# Reading a minibinder interface on a bacterial restriction endonuclease

The target, a bacterial restriction endonuclease: MKPLLQVRSINTDSLLDKIIEAIESVECKSYFSDHIGKSQSDQKEIVSRFQKAVCFSLANKITTAKWQLEYLPSTNARDSIDIFGQTESSVIAIELDKHRADQVAKKFVSRVAILPNTKVYFVSLCYPGTANMSKPETVKYFGYCSNLAQRMGNDYAGFSIE

The starting design, a 78-residue minibinder: DDDDEGLSPEERAIRRLRALLRRSENEEERLAARFFIKGLERGASARYILQFAKLIAEFDDIAGIVETLEAVVAEFEQ

Predicted complex (target, then binder):
Amino acid sequence: MKPLLQVRSINTDSLLDKIIEAIESVECKSYFSDHIGKSQSDQKEIVSRFQKAVCFSLANKITTAKWQLEYLPSTNARDSIDIFGQTESSVIAIELDKHRADQVAKKFVSRVAILPNTKVYFVSLCYPGTANMSKPETVKYFGYCSNLAQRMGNDYAGFSIE
Amino acid sequence: DDDDEGLSPEERAIRRLRALLRRSENEEERLAARFFIKGLERGASARYILQFAKLIAEFDDIAGIVETLEAVVAEFEQ
């Protein structure tokens, strides 16, 4: 069980390629094989451990970026960015969610709104939710987010974990 | 509006969204306005921004943004 790339922005970009490779290399089975039956507190702990594993893979692959978990863009921000990377010329934001199109779109909008005014690499990384959550609808919204990111001169990738 | 004379659709949208941002008390609307202004400033068209805004309006309380963008786009379709 590994993250599957569903959508990416179409520009050739070596940093986006490294981000994708780092995420695709993370083994997920120990996190998401049976997590839905657990309490919300247990599910949060599982996602926290997975978030750290993804960040570790990114940090090993992309040594030219400074990496932080749960990054707050300003002292007044309510919401943190799950995994944040910063290079000399860009920022990388990775948001983890269940397969929920509304959350994917909301986070894309709200997080890009508060990030520095520089090139953004945005990643939606979705893990299995309940049977009622729509992976196909979520992937459709990855497409919308990718198209808009490209028009803004940014890059995007959307992943699903099955 | 004469203040908008000679402005592109994107420039008009930015001006009106900035005015909306200054007066809005809805945090969800304020964040979305900041995002769409950024998108327009970085090269996204007003028509595409409107299409995207309509999609997320199903989930977010951003009717004021949609109305603003619709008015701008309509002015250029005449």

The site is largely helical. One stretch of the target presents Phe108, Val109, Val112 and Ala113, and another presents Tyr141, Tyr144, Leu148, Arg151 and Met152. Polar residues such as Arg78, Asp102, Lys106 and Asn154 lie around this mostly hydrophobic surface. The binder meets it with its second and third helices.

Nothing here is measured in a lab: every structure and outcome is a computed prediction. Each trial makes replacements in the binder and is compared with the current lead, initially the starting design.

## Trial 1: Position 48

Phenylalanine in place of Tyr48, in the binder's third helix, is predicted to weaken binding greatly. Both rings lie against the target's Asn147, Leu148 and Arg151, so the contacts do not explain the drop. The chemical difference is a hydroxyl, which hints that these partly polar surroundings prefer a polar group. Tyrosine stays.

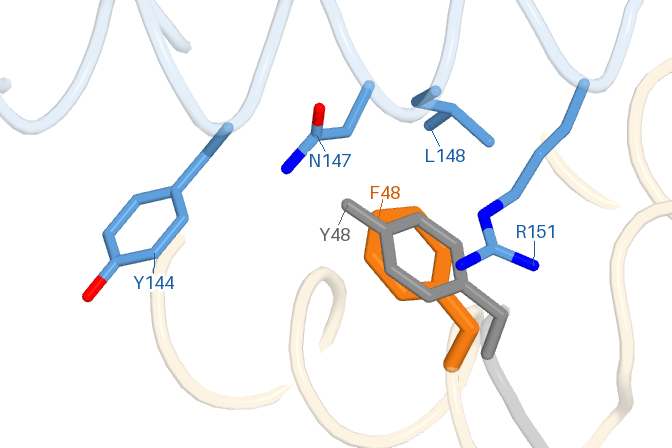
Phenylalanine (orange, new) in place of Tyr48 (gray, old), with the target's Tyr144, Asn147, Leu148 and Arg151 in blue. Only one of the repeated predictions is pictured each time, with dashes for its possible hydrogen bonds; the text follows the consensus of the predictions, so the two can differ.

## Trial 2: Position 56

With phenylalanine in place of Ile56, also in the third helix, predicted affinity is much lower. Isoleucine rests against the target's Ala105 and Val109, whereas the variant cannot be placed reliably on the target. A rigid ring may be too bulky for this spot. The lead keeps isoleucine.

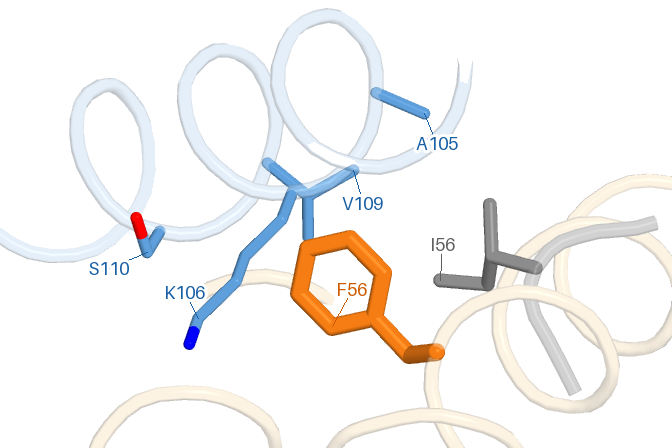
Phenylalanine in place of Ile56, near the target's Ala105, Lys106, Val109 and Ser110.

## Trial 3: Positions 55 and 60

Valine in place of Leu55 and threonine in place of Asp60 are together predicted to be tolerated, with no real change. Leucine contacts the target's Tyr144, and valine contacts both Tyr144 and Tyr141, keeping a hydrophobic group against the rings. Position 60, in a loop, only grazes the target's Lys106 with either residue. Neither replacement is carried forward.

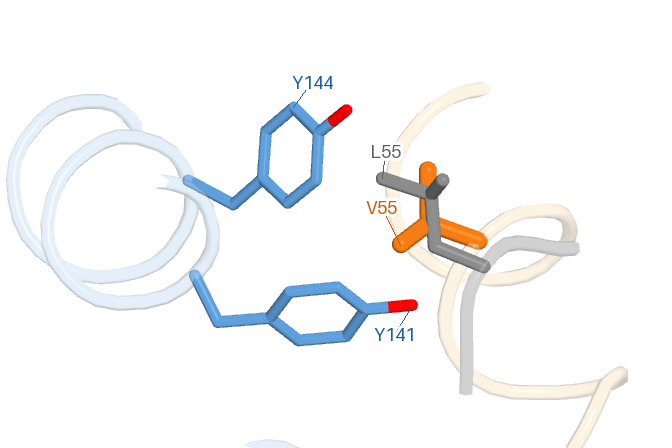
Valine in place of Leu55, beside the target's Tyr141 and Tyr144.

## Trial 4: Position 35

Alanine in place of Phe35, in the second helix, is predicted to be very damaging. The ring sits among the target's Phe108, Val109, Val112, Ala113, Leu148 and Met152. Alanine's methyl group reaches only Val109, Val112 and Ala113, probably leaving a hydrophobic hollow unfilled. Hydrogen bonds from the binder's Arg34 to the target's Ala113 backbone, and from its Arg42 to the target's Asn154, also disappear. Phe35 is retained.

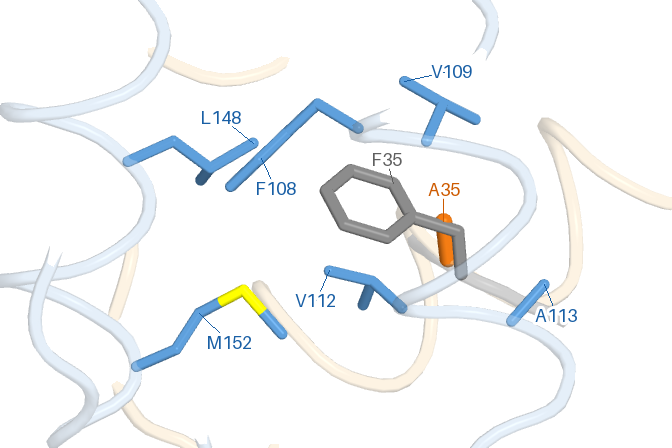
Alanine in place of Phe35, among the target's Phe108, Val109, Val112, Ala113, Leu148 and Met152.

## Trial 5: Position 48

Aspartate in place of Tyr48 is predicted to strengthen binding. The shorter side chain gives up the target's Asn147 and Leu148, but stays against Arg151 and forms a salt bridge with it. Nearby, the binder's Ala44 settles against Arg151 and its Arg42 hydrogen-bonds to the target's Gly153 backbone, while Lys38 and Ile56 each give up some packing.

Aspartate, tyrosine and phenylalanine rank in that order, suggesting that polarity beside Arg151 matters more than ring surface. This design becomes the current lead.

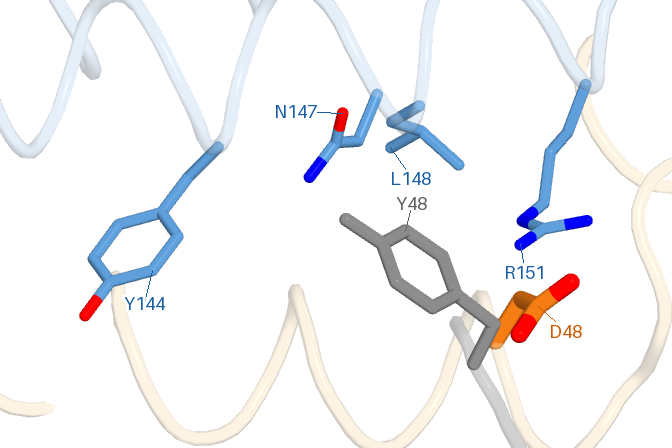
Aspartate in place of Tyr48, with the target's Tyr144, Asn147, Leu148 and Arg151.

## Trial 6: Positions 35 and 55

With tryptophan in place of Phe35 and valine in place of Leu55, the modelled interface deteriorates sharply. No dependable bound arrangement emerges, so there are no new contacts to read. Valine was tolerated in trial 3, which casts suspicion on tryptophan overfilling the hollow, though it is not tested alone. The lead is unchanged.

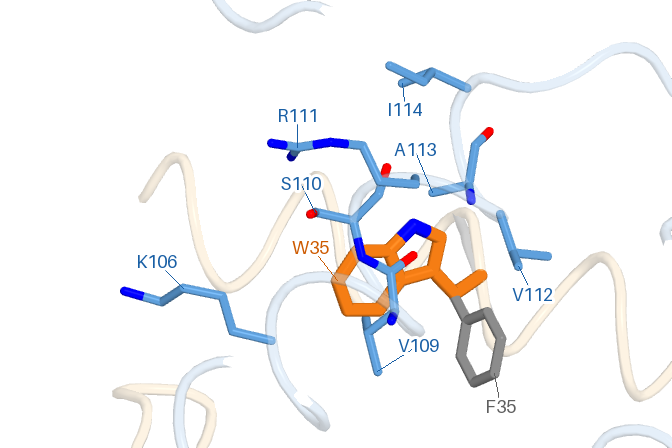
Tryptophan in place of Phe35, with the variant laid onto the earlier design's pose near the target's Val109, Ser110, Val112 and Ala113.

## Trial 7: Positions 38 and 60

Leucine in place of Lys38, in the second helix, and glutamate in place of Asp60 leave predicted affinity about level. Lysine's hydrogen bonds to the target backbone at Val112 and Leu115 give way to a hydrophobic contact between leucine and the target's Met152. The longer glutamate reaches the target's Lys106 more fully, and the binder's Arg42 finds new partners in Asn117 and the Thr118 backbone. Gains and losses may cancel, and neither replacement is kept.

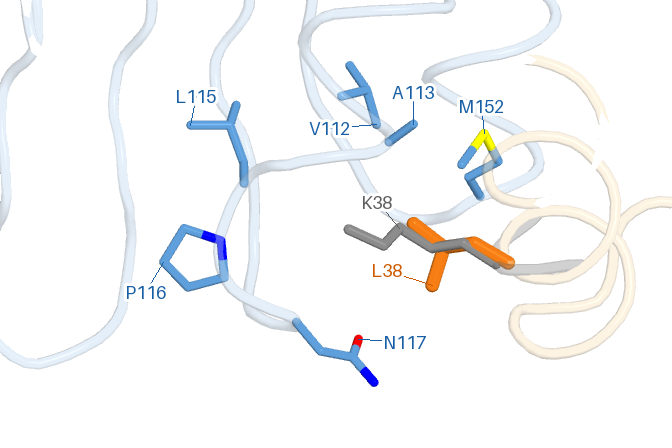
Leucine in place of Lys38, near the target's Val112, Leu115, Asn117 and Met152.

## Trial 8: Positions 28 and 58

Aspartate in place of Glu28, together with lysine in place of Glu58, is predicted to be advantageous. In the second helix, Glu28 only skims the target's Lys106, whereas aspartate forms salt bridges with Lys106 and Arg78. In the third helix, position 58 stays at the fringe of the target's Tyr141 despite its reversed charge. The binder's Leu55 gains a backbone hydrogen bond to Tyr141, and its Phe59 reaches the target's Ala101.

The salt bridges offer a tempting explanation, but this trial cannot divide the credit. Both replacements enter the current lead.

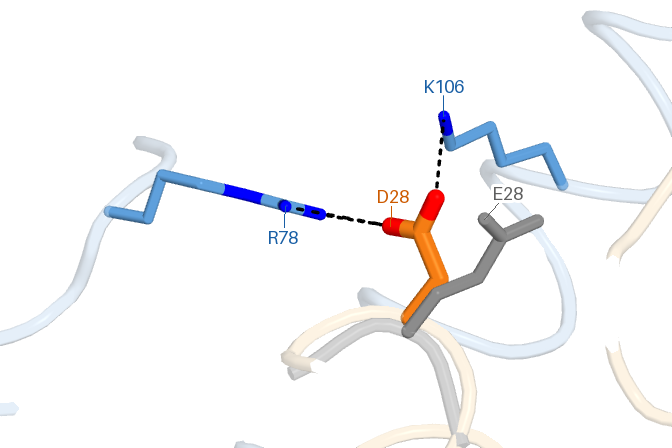
Aspartate in place of Glu28, with the target's Arg78 and Lys106.

## Trial 9: Positions 35 and 55

A design with valine in place of Phe35 and phenylalanine in place of Leu55 scores far below the current lead. Its position on the target is too uncertain to interpret. Valine may underfill the hollow, as alanine seems to, but a new ring beside the target's Tyr141 and Tyr144 could also interfere. Both replacements are dropped.

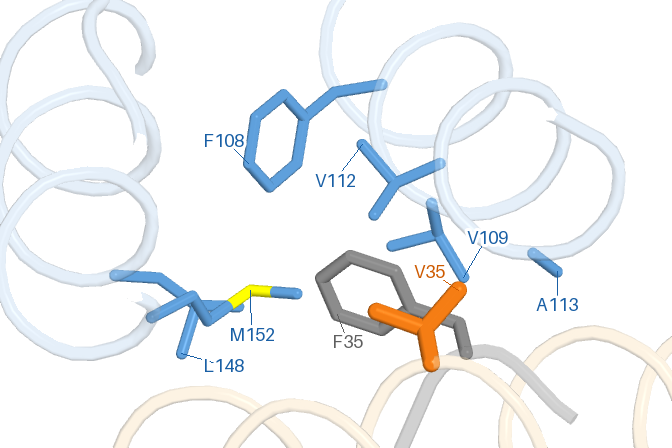
Valine in place of Phe35, with the target's Phe108, Val109, Val112, Ala113, Leu148 and Met152.

## Trial 10: Position 59

Predicted affinity is lower with asparagine in place of Phe59, in the third helix. Phenylalanine spans the target's Ala101, Asp102 and Tyr141, while asparagine holds only Asp102. The small amide presumably cannot replace the ring's broad nonpolar face. The penalty is milder than that for shrinking Phe35, but the ring stays.

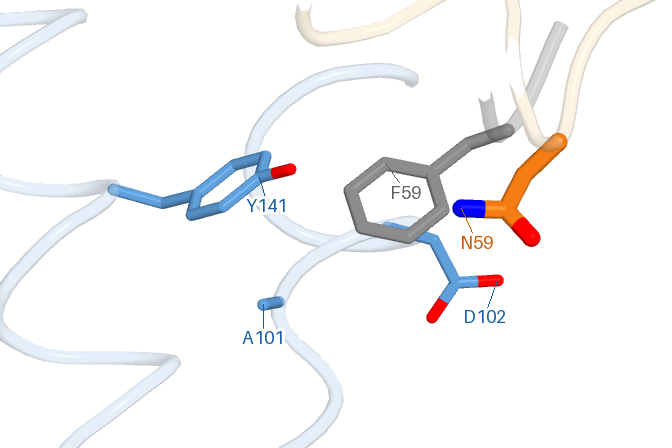
Asparagine in place of Phe59, near the target's Ala101, Asp102 and Tyr141.

## Trial 11: Positions 52 and 58

Leucine in place of Phe52 and threonine in place of Lys58 are predicted to weaken binding severely. Phe52 projects from the third helix into a pocket lined by the target's Phe108, Val109, Tyr144, Cys145 and Leu148, while Lys58 is peripheral. The variant yields no trustworthy complex. Losing the ring is a plausible cause, although the lost positive charge may contribute. The lead stands.

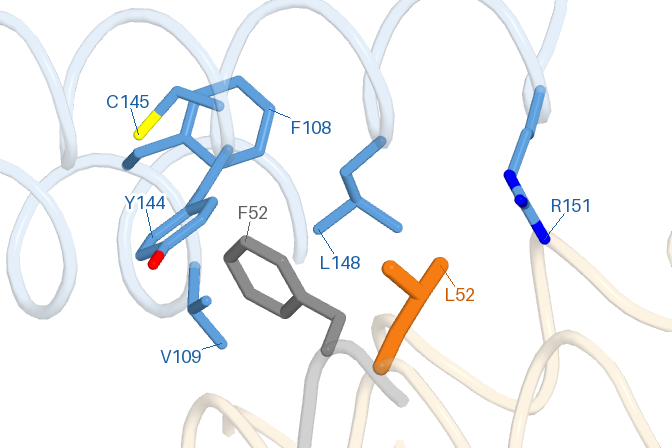
Leucine in place of Phe52, with the target's Phe108, Val109, Tyr144, Cys145, Leu148 and Arg151.

## Trial 12: Position 55

Arginine in place of Leu55 scores about even with the current lead. It preserves the backbone hydrogen bond to the target's Tyr141 and the contact with Tyr144, and adds a hydrogen bond to Tyr144. Elsewhere, the binder's Asp28 loses its salt bridge to the target's Arg78. Arginine's long stem can probably stand in for leucine while its charged tip stays exposed. Leucine remains in the lead.

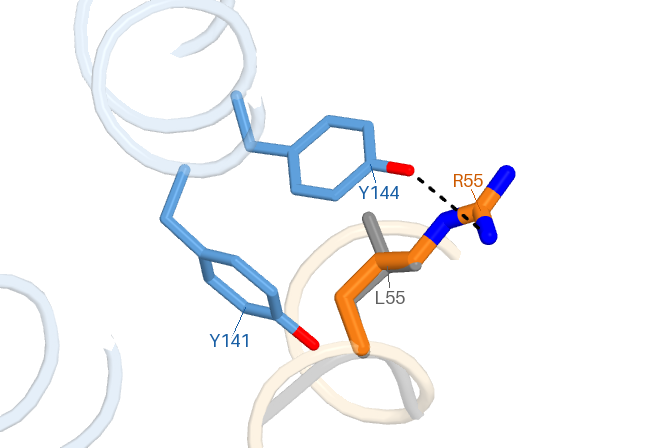
Arginine in place of Leu55, beside the target's Tyr141 and Tyr144.

## Trial 13: Positions 52 and 58

The modelled interface deteriorates badly with leucine in place of Phe52 and tryptophan in place of Lys58. Of the target residues lining the pocket, leucine touches only Leu148, and tryptophan merely brushes the target's Asp102. Hydrogen bonds from the binder's Arg34, Arg42 and Ala44 are lost too. Leucine appears to fill the pocket poorly, but Lys58 again changes with it, so the blame cannot be assigned. Neither is kept.

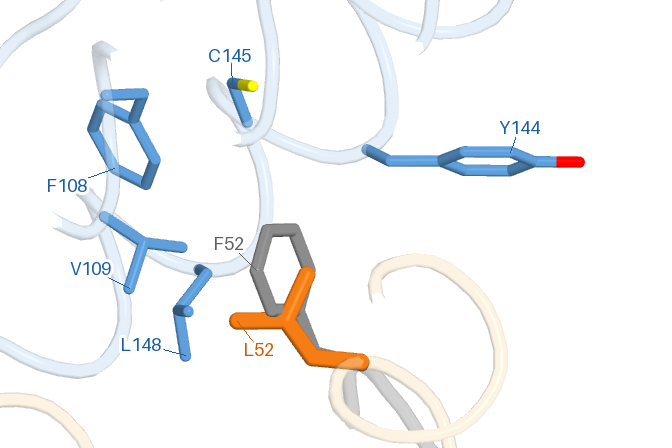
Leucine in place of Phe52, among the target's Phe108, Val109, Tyr144, Cys145 and Leu148.

## Trial 14: Positions 31 and 58

Lysine in place of Leu31, in the second helix, and glutamate in place of Lys58 are predicted to be highly damaging. Position 31 trades contact with the target's Ser110 for a salt bridge to its Asp79, while position 58 remains marginal to Tyr141. The binder's Arg34 and Phe35 both lose their hold on the target's Ala113, and Leu55 loses its backbone hydrogen bond.

Either replacement could be responsible. Even a further salt bridge, from the binder's Asp60 to the target's Lys106, does not compensate, and the lead is unchanged.

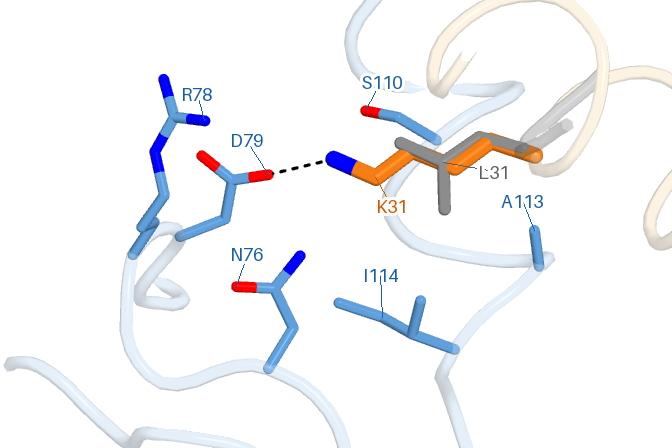
Lysine in place of Leu31, near the target's Arg78, Asp79, Ser110 and Ala113.

## Trial 15: Position 52

With histidine in place of Phe52, predicted affinity is far lower. Histidine keeps the target's Tyr144 and Leu148 but misses Phe108, Val109 and Cys145, and the binder's Ala44 comes away from the target's Arg151. This lone replacement shows that position 52 matters in its own right. A smaller, more polar ring seems ill suited to the hydrophobic pocket, so phenylalanine stays.

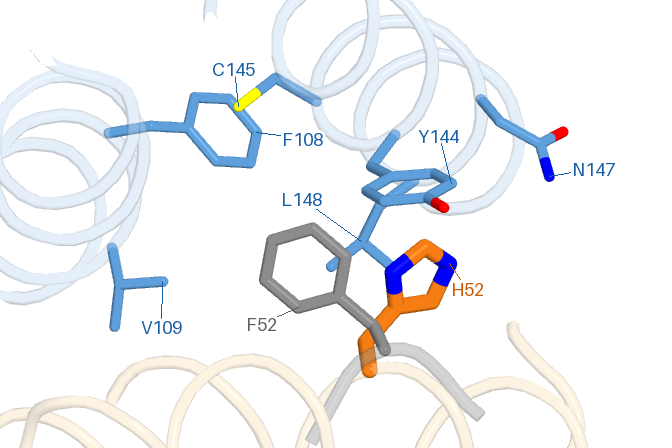
Histidine in place of Phe52, with the target's Phe108, Val109, Tyr144, Cys145 and Leu148.

## Trial 16: Position 28

Glutamate in place of Asp28 is predicted to be tolerated, leaving binding about the same. It gives up the salt bridges to the target's Arg78 and Lys106, keeping only a glancing contact with Lys106. Those bridges therefore seem to add little. Lys58 may account for more of the gain in trial 8, although its slight contact does not explain how. The lead retains aspartate.

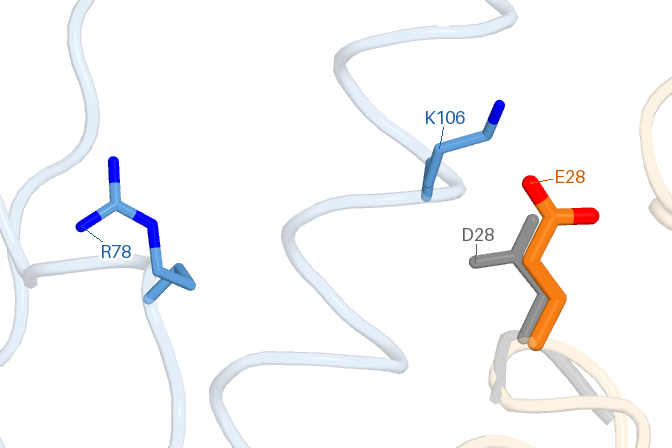
Glutamate in place of Asp28, with the target's Arg78 and Lys106.

## Trial 17: Positions 34 and 52

With leucine in place of Arg34, in the second helix, and aspartate in place of Phe52, the design scores far below the current lead. Leucine cannot make arginine's hydrogen bond to the target's Ala113 backbone and hardly reaches that residue. Aspartate keeps Leu148 and forms a salt bridge with the target's Arg151, but abandons the rest of the pocket. An emptied pocket fits the other results at position 52, though losing Arg34 may add to the cost. Both replacements are discarded.

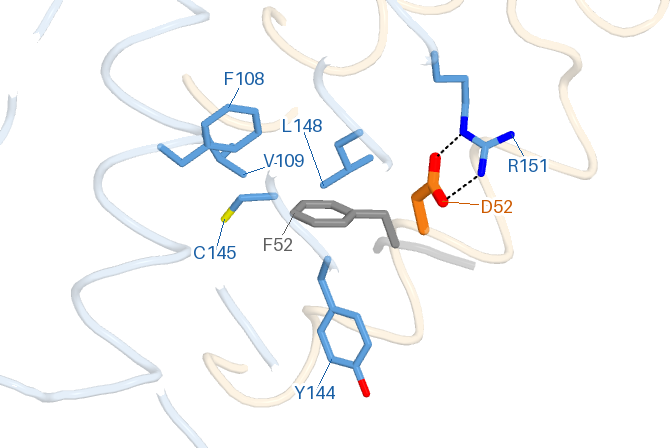
Aspartate in place of Phe52, with the target's Phe108, Val109, Tyr144, Cys145, Leu148 and Arg151.

## The resulting design

The best design overall comes from trial 8: DDDDEGLSPEERAIRRLRALLRRSENEDERLAARFFIKGLERGASARDILQFAKLIAKFDDIAGIVETLEAVVAEFEQ

It carries aspartate in place of Glu28, aspartate in place of Tyr48 and lysine in place of Glu58. It scores above the starting design, and its interface is predicted with confidence.

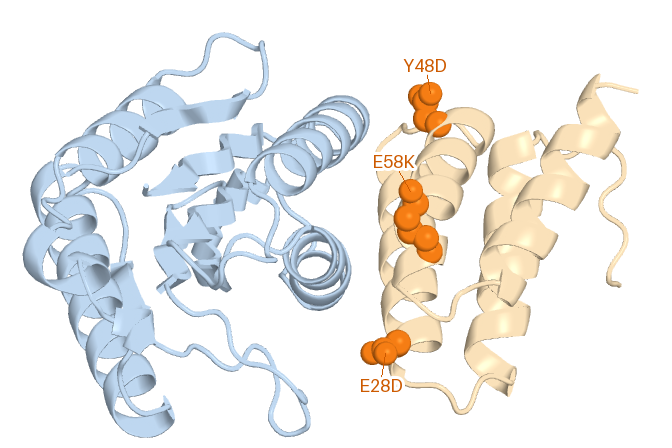
The whole final complex, with the target pale blue, the binder pale orange and the side chains that differ from the start as orange spheres.

## What this target wants from a binder

The predictions favor phenylalanine at binder positions 35 and 52, covering the hydrophobic surface around the target's Phe108, Val109 and Leu148. Every design that alters either ring fares much worse. Phe59 adds support near the target's Tyr141, and position 56 prefers isoleucine to a bulky ring.

At the rim, the clearest preference is for aspartate at position 48, paired with the target's Arg151. Lys58 is worth keeping, though its role is uncertain. So are Leu31 and Arg34, which are never changed alone. There is more freedom at position 55, which accepts valine or arginine, at position 28, which accepts either acid, and apparently at positions 38 and 60.

The predictions argue against shrinking the central rings, making them polar, crowding the space beside them or putting a wholly nonpolar ring at position 48. New salt bridges are no guarantee of a gain, and they appear to help only while the hydrophobic core stays filled.